Mutating a nanobody against a YbhB/YbcL family protein

The surface this nanobody covered was made mostly of loops, with aromatic side chains set among glycines and polar residues. It belonged to a YbhB/YbcL family Raf kinase inhibitor-like protein from Pseudomonadota.

Here was the target: MKTLLTTALAVSTFCSASAMAATFTLTSQDIAEGHKMHRSFEYAGFGCQGDNLSPQLSWQNVPEGTKSFAITAYDPDAPTGSGWWHWSVINLPASLASLPRGADMTKLGAREMRNDYGQHAFGGACPPKGHGMHRYQFIVWALPEEKLALDENSSAALVGFMLNSMTLGKATLTATYVR

And here was the starting nanobody: EVQLLESGGGLVQPGGSLRLSCAASGFTLGSYMMSWVRQAPGKGPEWVSGIMPNSAIPYYADSVQGRFTISRDNSKNTLYLQMNSLRAEDTAVYYCAREGERATSSKGGQINYDSRGQGTLVTVSS

The predicted pose of the binder on its target:
């Protein structure tokens, strides 16, 4: 007497959807990680023939407790022994999530600190001809204070030191340039 | 008051050398981007050379690379241009110039020289 009980075992495969970590992120419509920038973002002068425009920047997943942002642009490959600070911006309102190309920092209530060109502005890329590819590290810094009390003559290195010491988190986008 | 005084120009034969000086007063020269700009008769101004603040990294126009050397002496607040292997096309009035502030908006823009001297004439002729 044959009695075949065929027990069909239904294996339910539960695909756990991985929760994506909310990481503070910097992106741009103008520059991309590991890619050469357009000449729009090159310095205008000293044999550099760019437009001296700051790139468009966007950020998301802002750290809790953020009361303002800072933006820096830094070339660690400049042949100075201490890099080259192209841009230092403080006091950006916490309500912002982006900057347009060539943003007017004064209209945003922010301050442009003195860069290594000696100007209170964005200074575009101007690597010496024949030096090879330089990195340009754009960083957005989330800060626990609405405004920083920095002297207008503060060095870019001093500004960078303060940002590193107090930031709630930073997001980096590294572009490149060569001439 | 910001003042720049150029000197050292003159008449020289092709292949000769001159050293230009620019004495600065009213500001710390080494804290600014400084340039030499020249203007030949009947032509517009041409940037020749520049020097970065602090680090003193020199930059040159292609037309003078390898022949001219920019330098500064911070203790004398003086900028120099050593000009070697001079050619007739180097004939011009040479100006020492300080780069001014750009617009604070980061909207781009051209370098704006906010100060320059009276110039010194360099004539390269047989």
């Amino acid at each position: 007497m044959k009695t075949l009980l065929t027990t069909a075992l239904a294996v339910s495969t539960f695909c756990s959807a991985s929760a994506m970590a909310a990481t503070f992120t910097l992106t741009s419509q103008d520059i991309a990680e590991g890619h050469k920038m357009h000449r729009s973002f090159e310095y205008a002068g000293f044999g550099c023939q760019g437009d001296n425009l700051s790139p468009q920047l966007s950020w998301q997943n802002v750290p809790e407790g953020t009361k303002s942002f800072a933006i820096t642009a830094y070339d660690p490959d400049a042949p100075t022994g201490s890099g080259w600070w192209h841009w230092s911006v403080i006091n950006l309102p916490a309500s912002l999530a982006s900057l347009p190309r060539g943003a007017d920092m004064t209209k945003l209530g922010a301050r442009e600190m003195r860069n290594d060109y000696g100007q209170h502005a964005f200074g575009g890329a101007c690597p010496p001809k024949g030096h090879g590819m330089h990195r340009y590290q754009f960083i957005v810094w989330a800060l626990p204070e609405e405004k920083l009390a920095l002297d207008e003559n503060s060095s870019a290195a001093l500004v960078g030191f303060m940002l590193n010491s107090m930031t709630l988190g930073k997001a980096t986008l590294t572009a490149t340039y060569v001439r | 008051e910001v003042q720049l005084l150029e000197s050292g120009g003159g008449l020289v034969q092709p292949g000769g050398s001159l050293r230009l000086s620019c004495a600065a007063s009213g500001f710390t020269l080494g804290s600014y981007m400084m340039s030499w700009v020249r203007q030949a008769p009947g032509k517009g101004p041409e940037w020749v050379s520049g020097i970065m603040p602090n680090s003193a990294i020199p930059y040159y126009a292609d037309s003078v690379q390898g022949r001219f050397t920019i330098s500064r002496d911070n203790s004398k607040n003086t900028l120099y241009l050593q000009m070697n292997s001079l050619r007739a096309e180097d004939t011009a009035v040479y100006y020492c110039a300080r780069e001014g502030e750009r617009a604070t908006s980061s909207k781009g823009g051209q370098i704006n020289y906010d100060s320059r001297g009276q110039g010194t004439l360099v004539t390269v002729s047989s």

All structures and outcomes were computed rather than measured, each effect coming from a comparison of how predicted interfaces scored. Every round mutated the best design so far, the template, and was judged against it. Numbering ran sequentially along each chain, following no antibody scheme.

1. G50→V, in the binder's CDR2, was predicted to bind far worse. The glycine had only grazed target F46, and with valine the model could not place the nanobody with confidence. Perhaps there was no room for a branched side chain, and the starting design remained the template.

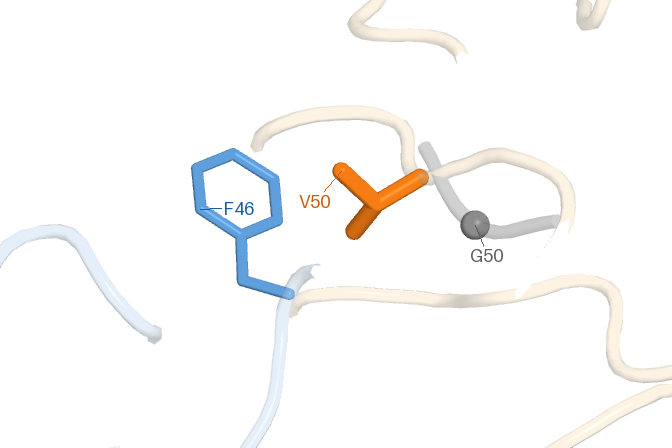
G50→V beside target F46, with the old side chain gray, the new one orange and the target's residues blue. Here and below, any dashes link polar atoms that lie close in one sampled model; only those that persist from model to model count as bonds in the text.

2. E99→H + A103→G, both in CDR3, was superior by the score and became the template. Histidine exchanged the glutamate's hydrogen bonds to target Y43 and Q119 for packing against target F46, a plausible partner for its ring. Glycine lightly touched target Q119 and A121, whereas alanine had made no lasting contact. Binder M33 also gained packing on target Q119, binder E101 switched its hydrogen bonding with target H120 to a link between backbones, and binder R102 stopped packing against target Y43. Either mutation could have supplied the gain.

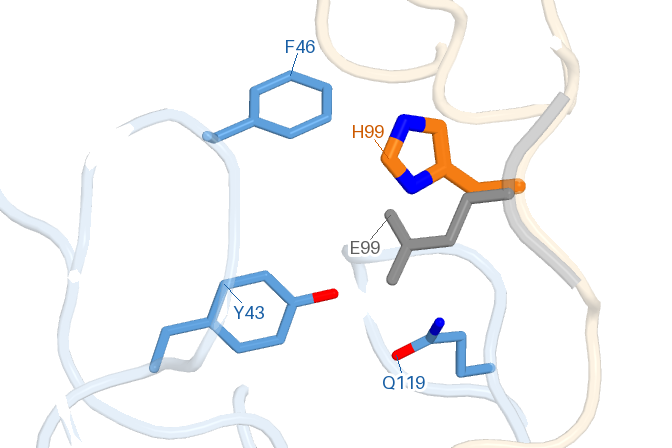
E99→H with target Y43, F46 and Q119.

3. With G50→P + P53→T in CDR2, the nanobody was far less likely to bind, by the model. Binder P53 had rested against target Y117, but the variant yielded no reliable complex to inspect. As in round 1, position 50 may have needed glycine, although the loss of proline at 53 could also have mattered.

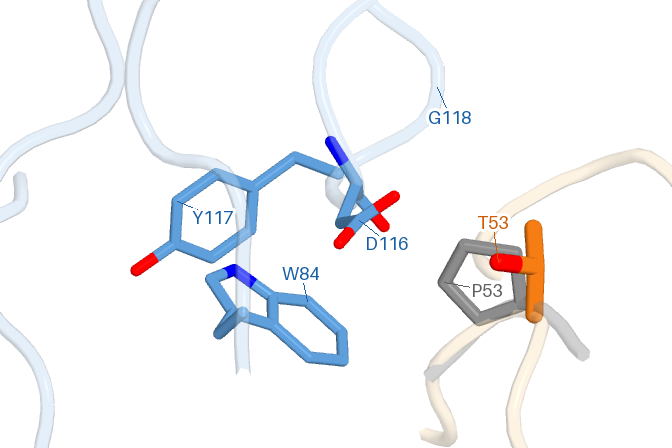
P53→T, laid onto the template's pose, with target W84, D116, Y117 and G118.

4. The CDR3 pair T104→R + S106→F was computed to be unfavorable. Both small hydroxyl residues had brushed target N52, and neither larger replacement found a steady partner. The added bulk apparently bought nothing, though such faint contacts explained little of the decline.

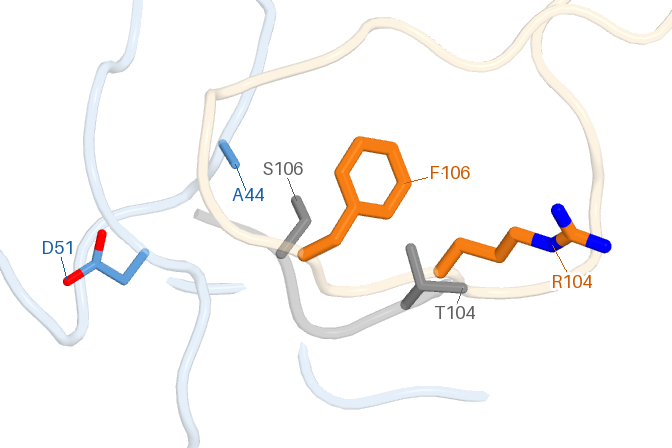
T104→R + S106→F with target A44 and D51.

5. I51→E + S105→Y was inferior by the score. In CDR3, tyrosine replaced a glancing contact with target N52 by a hydrogen bond to target Q119, and binder R102 gained a salt bridge to target E152. In CDR2, position 51 just reached target F46 before and after. The contacts did not explain the loss; one possibility was that a charge at this usually inward-facing position disturbed the nanobody itself.

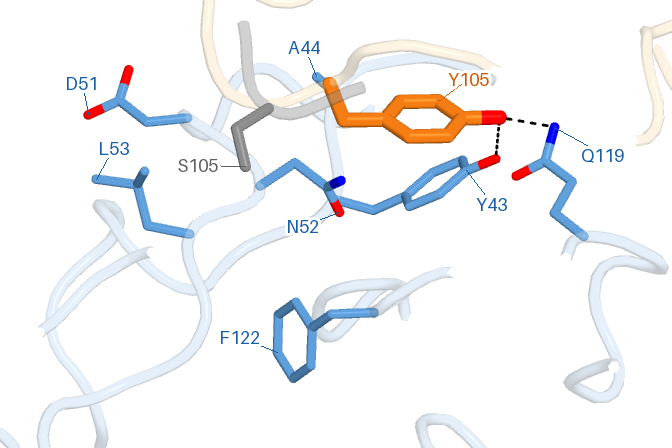
S105→Y among target residues including Y43, N52 and Q119.

6. G100→L + E101→H, in CDR3, was predicted to be strongly deleterious. In the template, the backbone of G100 hydrogen-bonded to target Q119, while E101 made a salt bridge to target R114 and a main-chain hydrogen bond with target H120. The variant had no dependable placement on the target. Crowding by leucine or loss of the negative charge could each have been responsible.

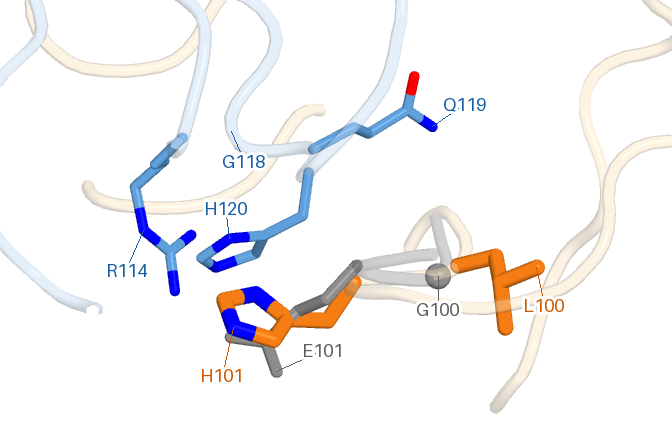
G100→L + E101→H, laid onto the template's pose, with target R114, G118, Q119 and H120.

7. S55→V, in CDR2, was predicted to bind better and was carried forward. Serine had lain against target T80; valine kept that contact and also reached target W84, on a strand, while binder I57 lost its packing with target P79. This mutation came alone, so the credit was its own. Valine's methyl groups probably suited the tryptophan ring better than a hydroxyl did.

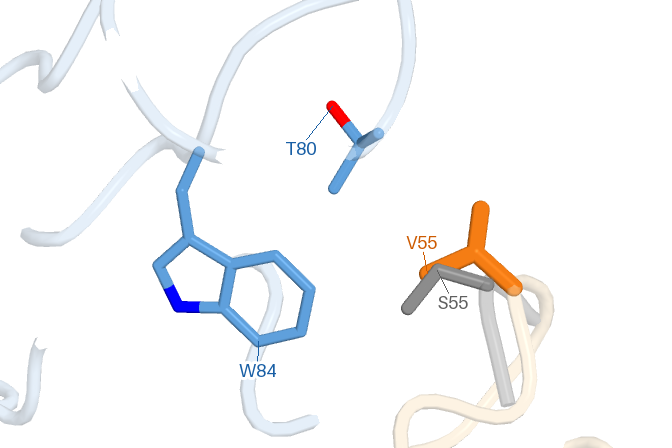
S55→V with target T80 and W84.

8. M33→A + S106→D came out far inferior by the score. In CDR1, methionine had nestled among target Y43, F46, Y117 and Q119, whereas alanine reached only F46. Binder Y59 also lost its packing against target C126. Position 106, in CDR3, had no stable contact before or after, so the likelier cause was the removal of a long, flexible side chain from an aromatic cluster.

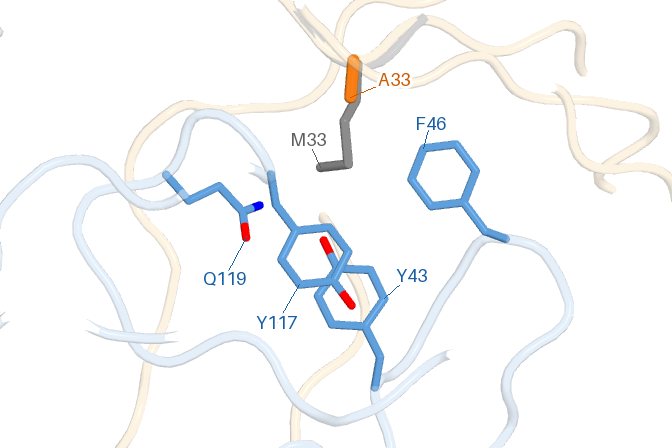
M33→A with target Y43, F46, Y117 and Q119.

9. E101→H, now on its own, was computed to be highly unfavorable. The salt bridge to target R114 and the backbone link to target H120 gave way to a hydrogen bond with the backbone of target G118. Binder S31 also lost its backbone hydrogen bond to target R114, suggesting that glutamate helped organize this polar corner. The histidine could therefore have accounted for much of the drop in round 6.

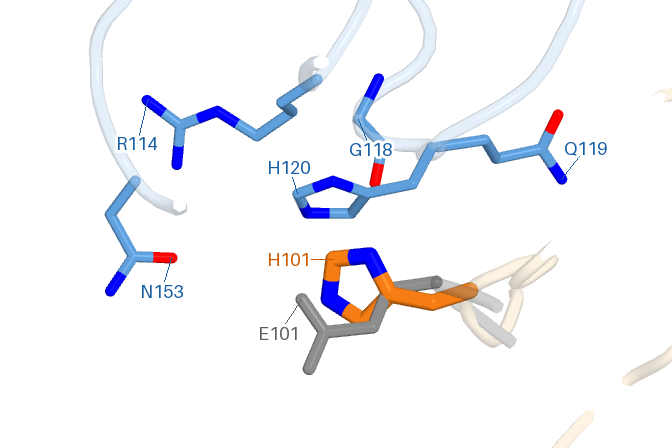
E101→H with target R114, G118, Q119, H120 and N153.

10. G100→S + R102→S + S105→L, all in CDR3, made the nanobody more likely to bind, by the model, and gave the new template. S100 preserved the backbone hydrogen bond to target Q119, and S102 skimmed target H120 and A121 in place of an arginine that by then had no steady partner. Position 105, also unengaged before, now laid a leucine against target A44. Binder I111 gained a main-chain hydrogen bond with target A44 and packing on target F46, while binder Y59 let go of target C126. The loop seemed to fit this nonpolar stretch more closely, but no single mutation could be credited.

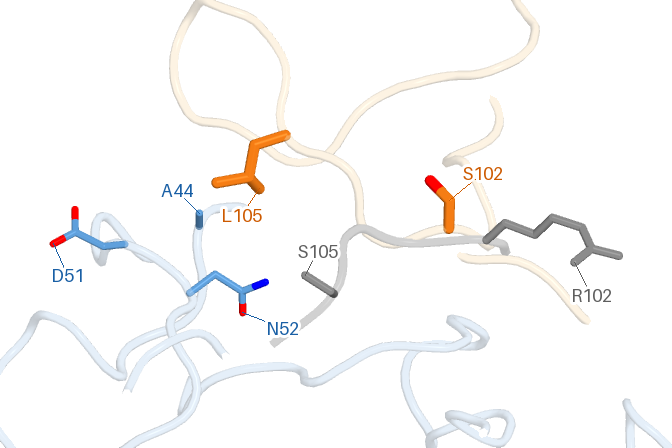
R102→S + S105→L with target A44, D51 and N52, the old binder laid onto the new pose.

11. G103→A, which restored the starting residue in CDR3, was predicted to bind worse. Both residues made only light contact with target N52, Q119 and A121. Binder I111 lost its packing on target F46, although binder Y59 gained target C126 and P128, and the backbone of binder S102 hydrogen-bonded to target Q119. Glycine may have allowed a more suitable loop shape, which hinted that it had contributed in round 2.

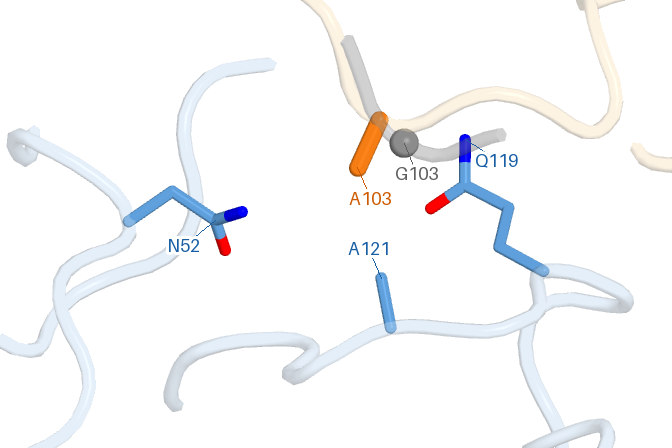
G103→A with target N52, Q119 and A121.

12. For L105→S + Q110→F, in CDR3, the predicted effect was strongly deleterious. Serine gave up leucine's packing against target A44 and merely grazed target N52, while phenylalanine lost glutamine's faint contacts with target A44, G45 and C48. Binder V55 picked up target T80, but binder I111 lost what it had gained in round 10. That fitted a role for L105 in seating the loop, though the phenylalanine might have shared the blame.

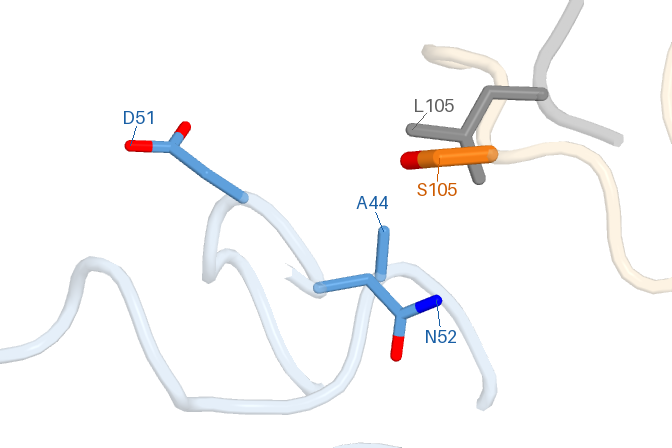
L105→S with target A44, D51 and N52.

13. E101→P + I111→L, again in CDR3, left the design much less likely to bind, by the model. Proline retained the backbone link to target H120. Leucine still lay against target Y43 and F46 and added G45, but lacked the main-chain hydrogen bond with target A44, and binder W47, in the framework, lost its packing on target G47. Either proline's rigidity or leucine's different branching might have shifted the loop.

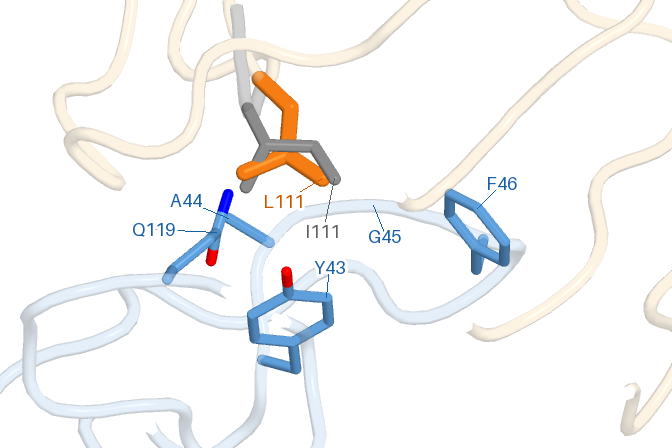
I111→L with target Y43, A44, G45, F46 and Q119.

14. The CDR3 mutations S102→I + G103→L were predicted to bind far worse. Light touches became real packing, isoleucine against target H120 and leucine against target Q119, and binder Y59 gained target C126 and P128. Yet binder V55 came away from target W84, binder L105 left target A44, and binder E101 lost its backbone bond to target H120. The local bulk apparently displaced contacts elsewhere, in keeping with the preference for glycine in round 11.

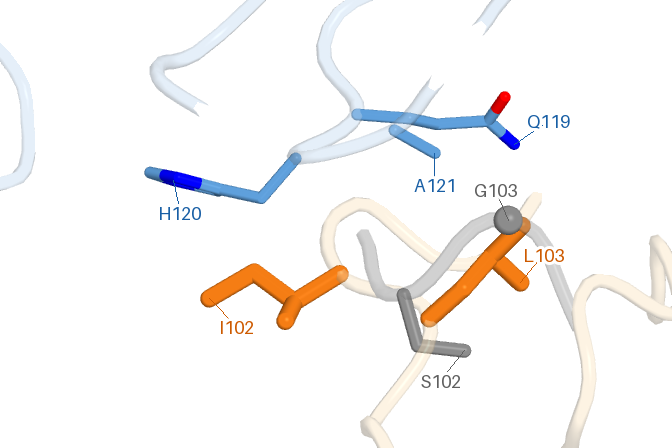
S102→I + G103→L with target Q119, H120 and A121.

15. Y59→R + G109→L + I111→L was computed to be unfavorable. In CDR2, arginine kept tyrosine's packing on target F46 and hydrogen-bonded to the backbone of target C126, but brought its positive charge close to target R179. In CDR3, position 109 went from brushing target A44 to packing against Y43 and A44, while position 111 lost its hold on the target. Binder I57 gained target W84, but binder M33 lost target Y43 and binder L105 lost target A44. Charge repulsion and competition for one patch were both plausible causes.

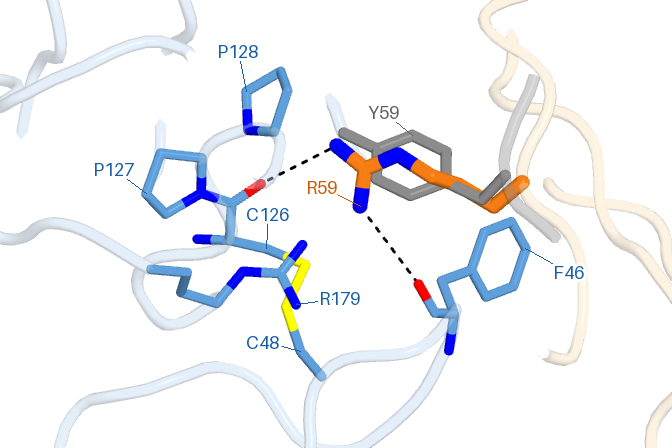
Y59→R with target residues including F46, C126 and R179.

The best design overall was the template from round 10, carrying S55→V + E99→H + G100→S + R102→S + A103→G + S105→L. It was predicted to bind far better than the starting nanobody, and its interface was modelled with confidence.

Its sequence was: EVQLLESGGGLVQPGGSLRLSCAASGFTLGSYMMSWVRQAPGKGPEWVSGIMPNVAIPYYADSVQGRFTISRDNSKNTLYLQMNSLRAEDTAVYYCARHSESGTLSKGGQINYDSRGQGTLVTVSS

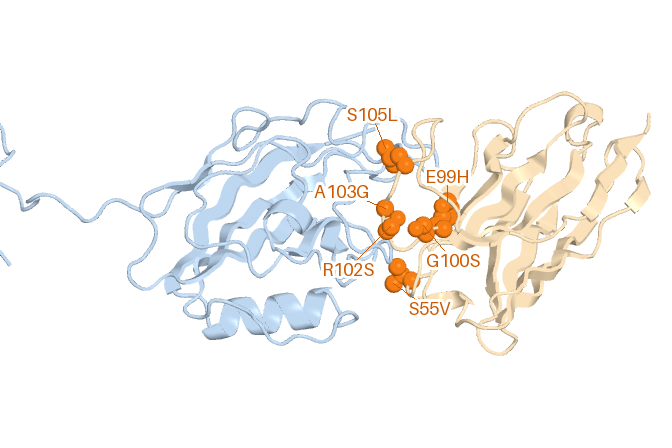
The whole final complex, with the target pale blue, the binder pale orange and the side chains that differ from the start as orange spheres.

So what did this target want from a binder? The predictions favored nonpolar and aromatic side chains around target F46, supplied by binder M33, W47, M52, Y59, H99 and I111. The long methionine at 33 also reached target Y43 and Y117, and binder P53 leaned on that same Y117. To either side, the favored design set a compact valine at 55 against target W84 and a leucine at 105 against target A44.

Its polar contacts ran largely through the binder's backbone: S31 to target R114, S100 to target Q119, E101 to target H120 and I111 to target A44. Binder D62 added a salt bridge to target K129. The predictions preferred glutamate to histidine at binder position 101, although its earlier salt bridge was absent from the final complex.

They also favored keeping glycine at binder positions 50 and 103, where single substitutions were costly. Less certainly, because these mutations came in combinations, they argued against shortening binder M33 or L105, replacing I111 with leucine, putting a charge at 51, adding bulk at 102, 104 or 106, and bringing a positive charge near target R179. A new contact was no guarantee of better predicted binding, particularly when established ones were lost along the way.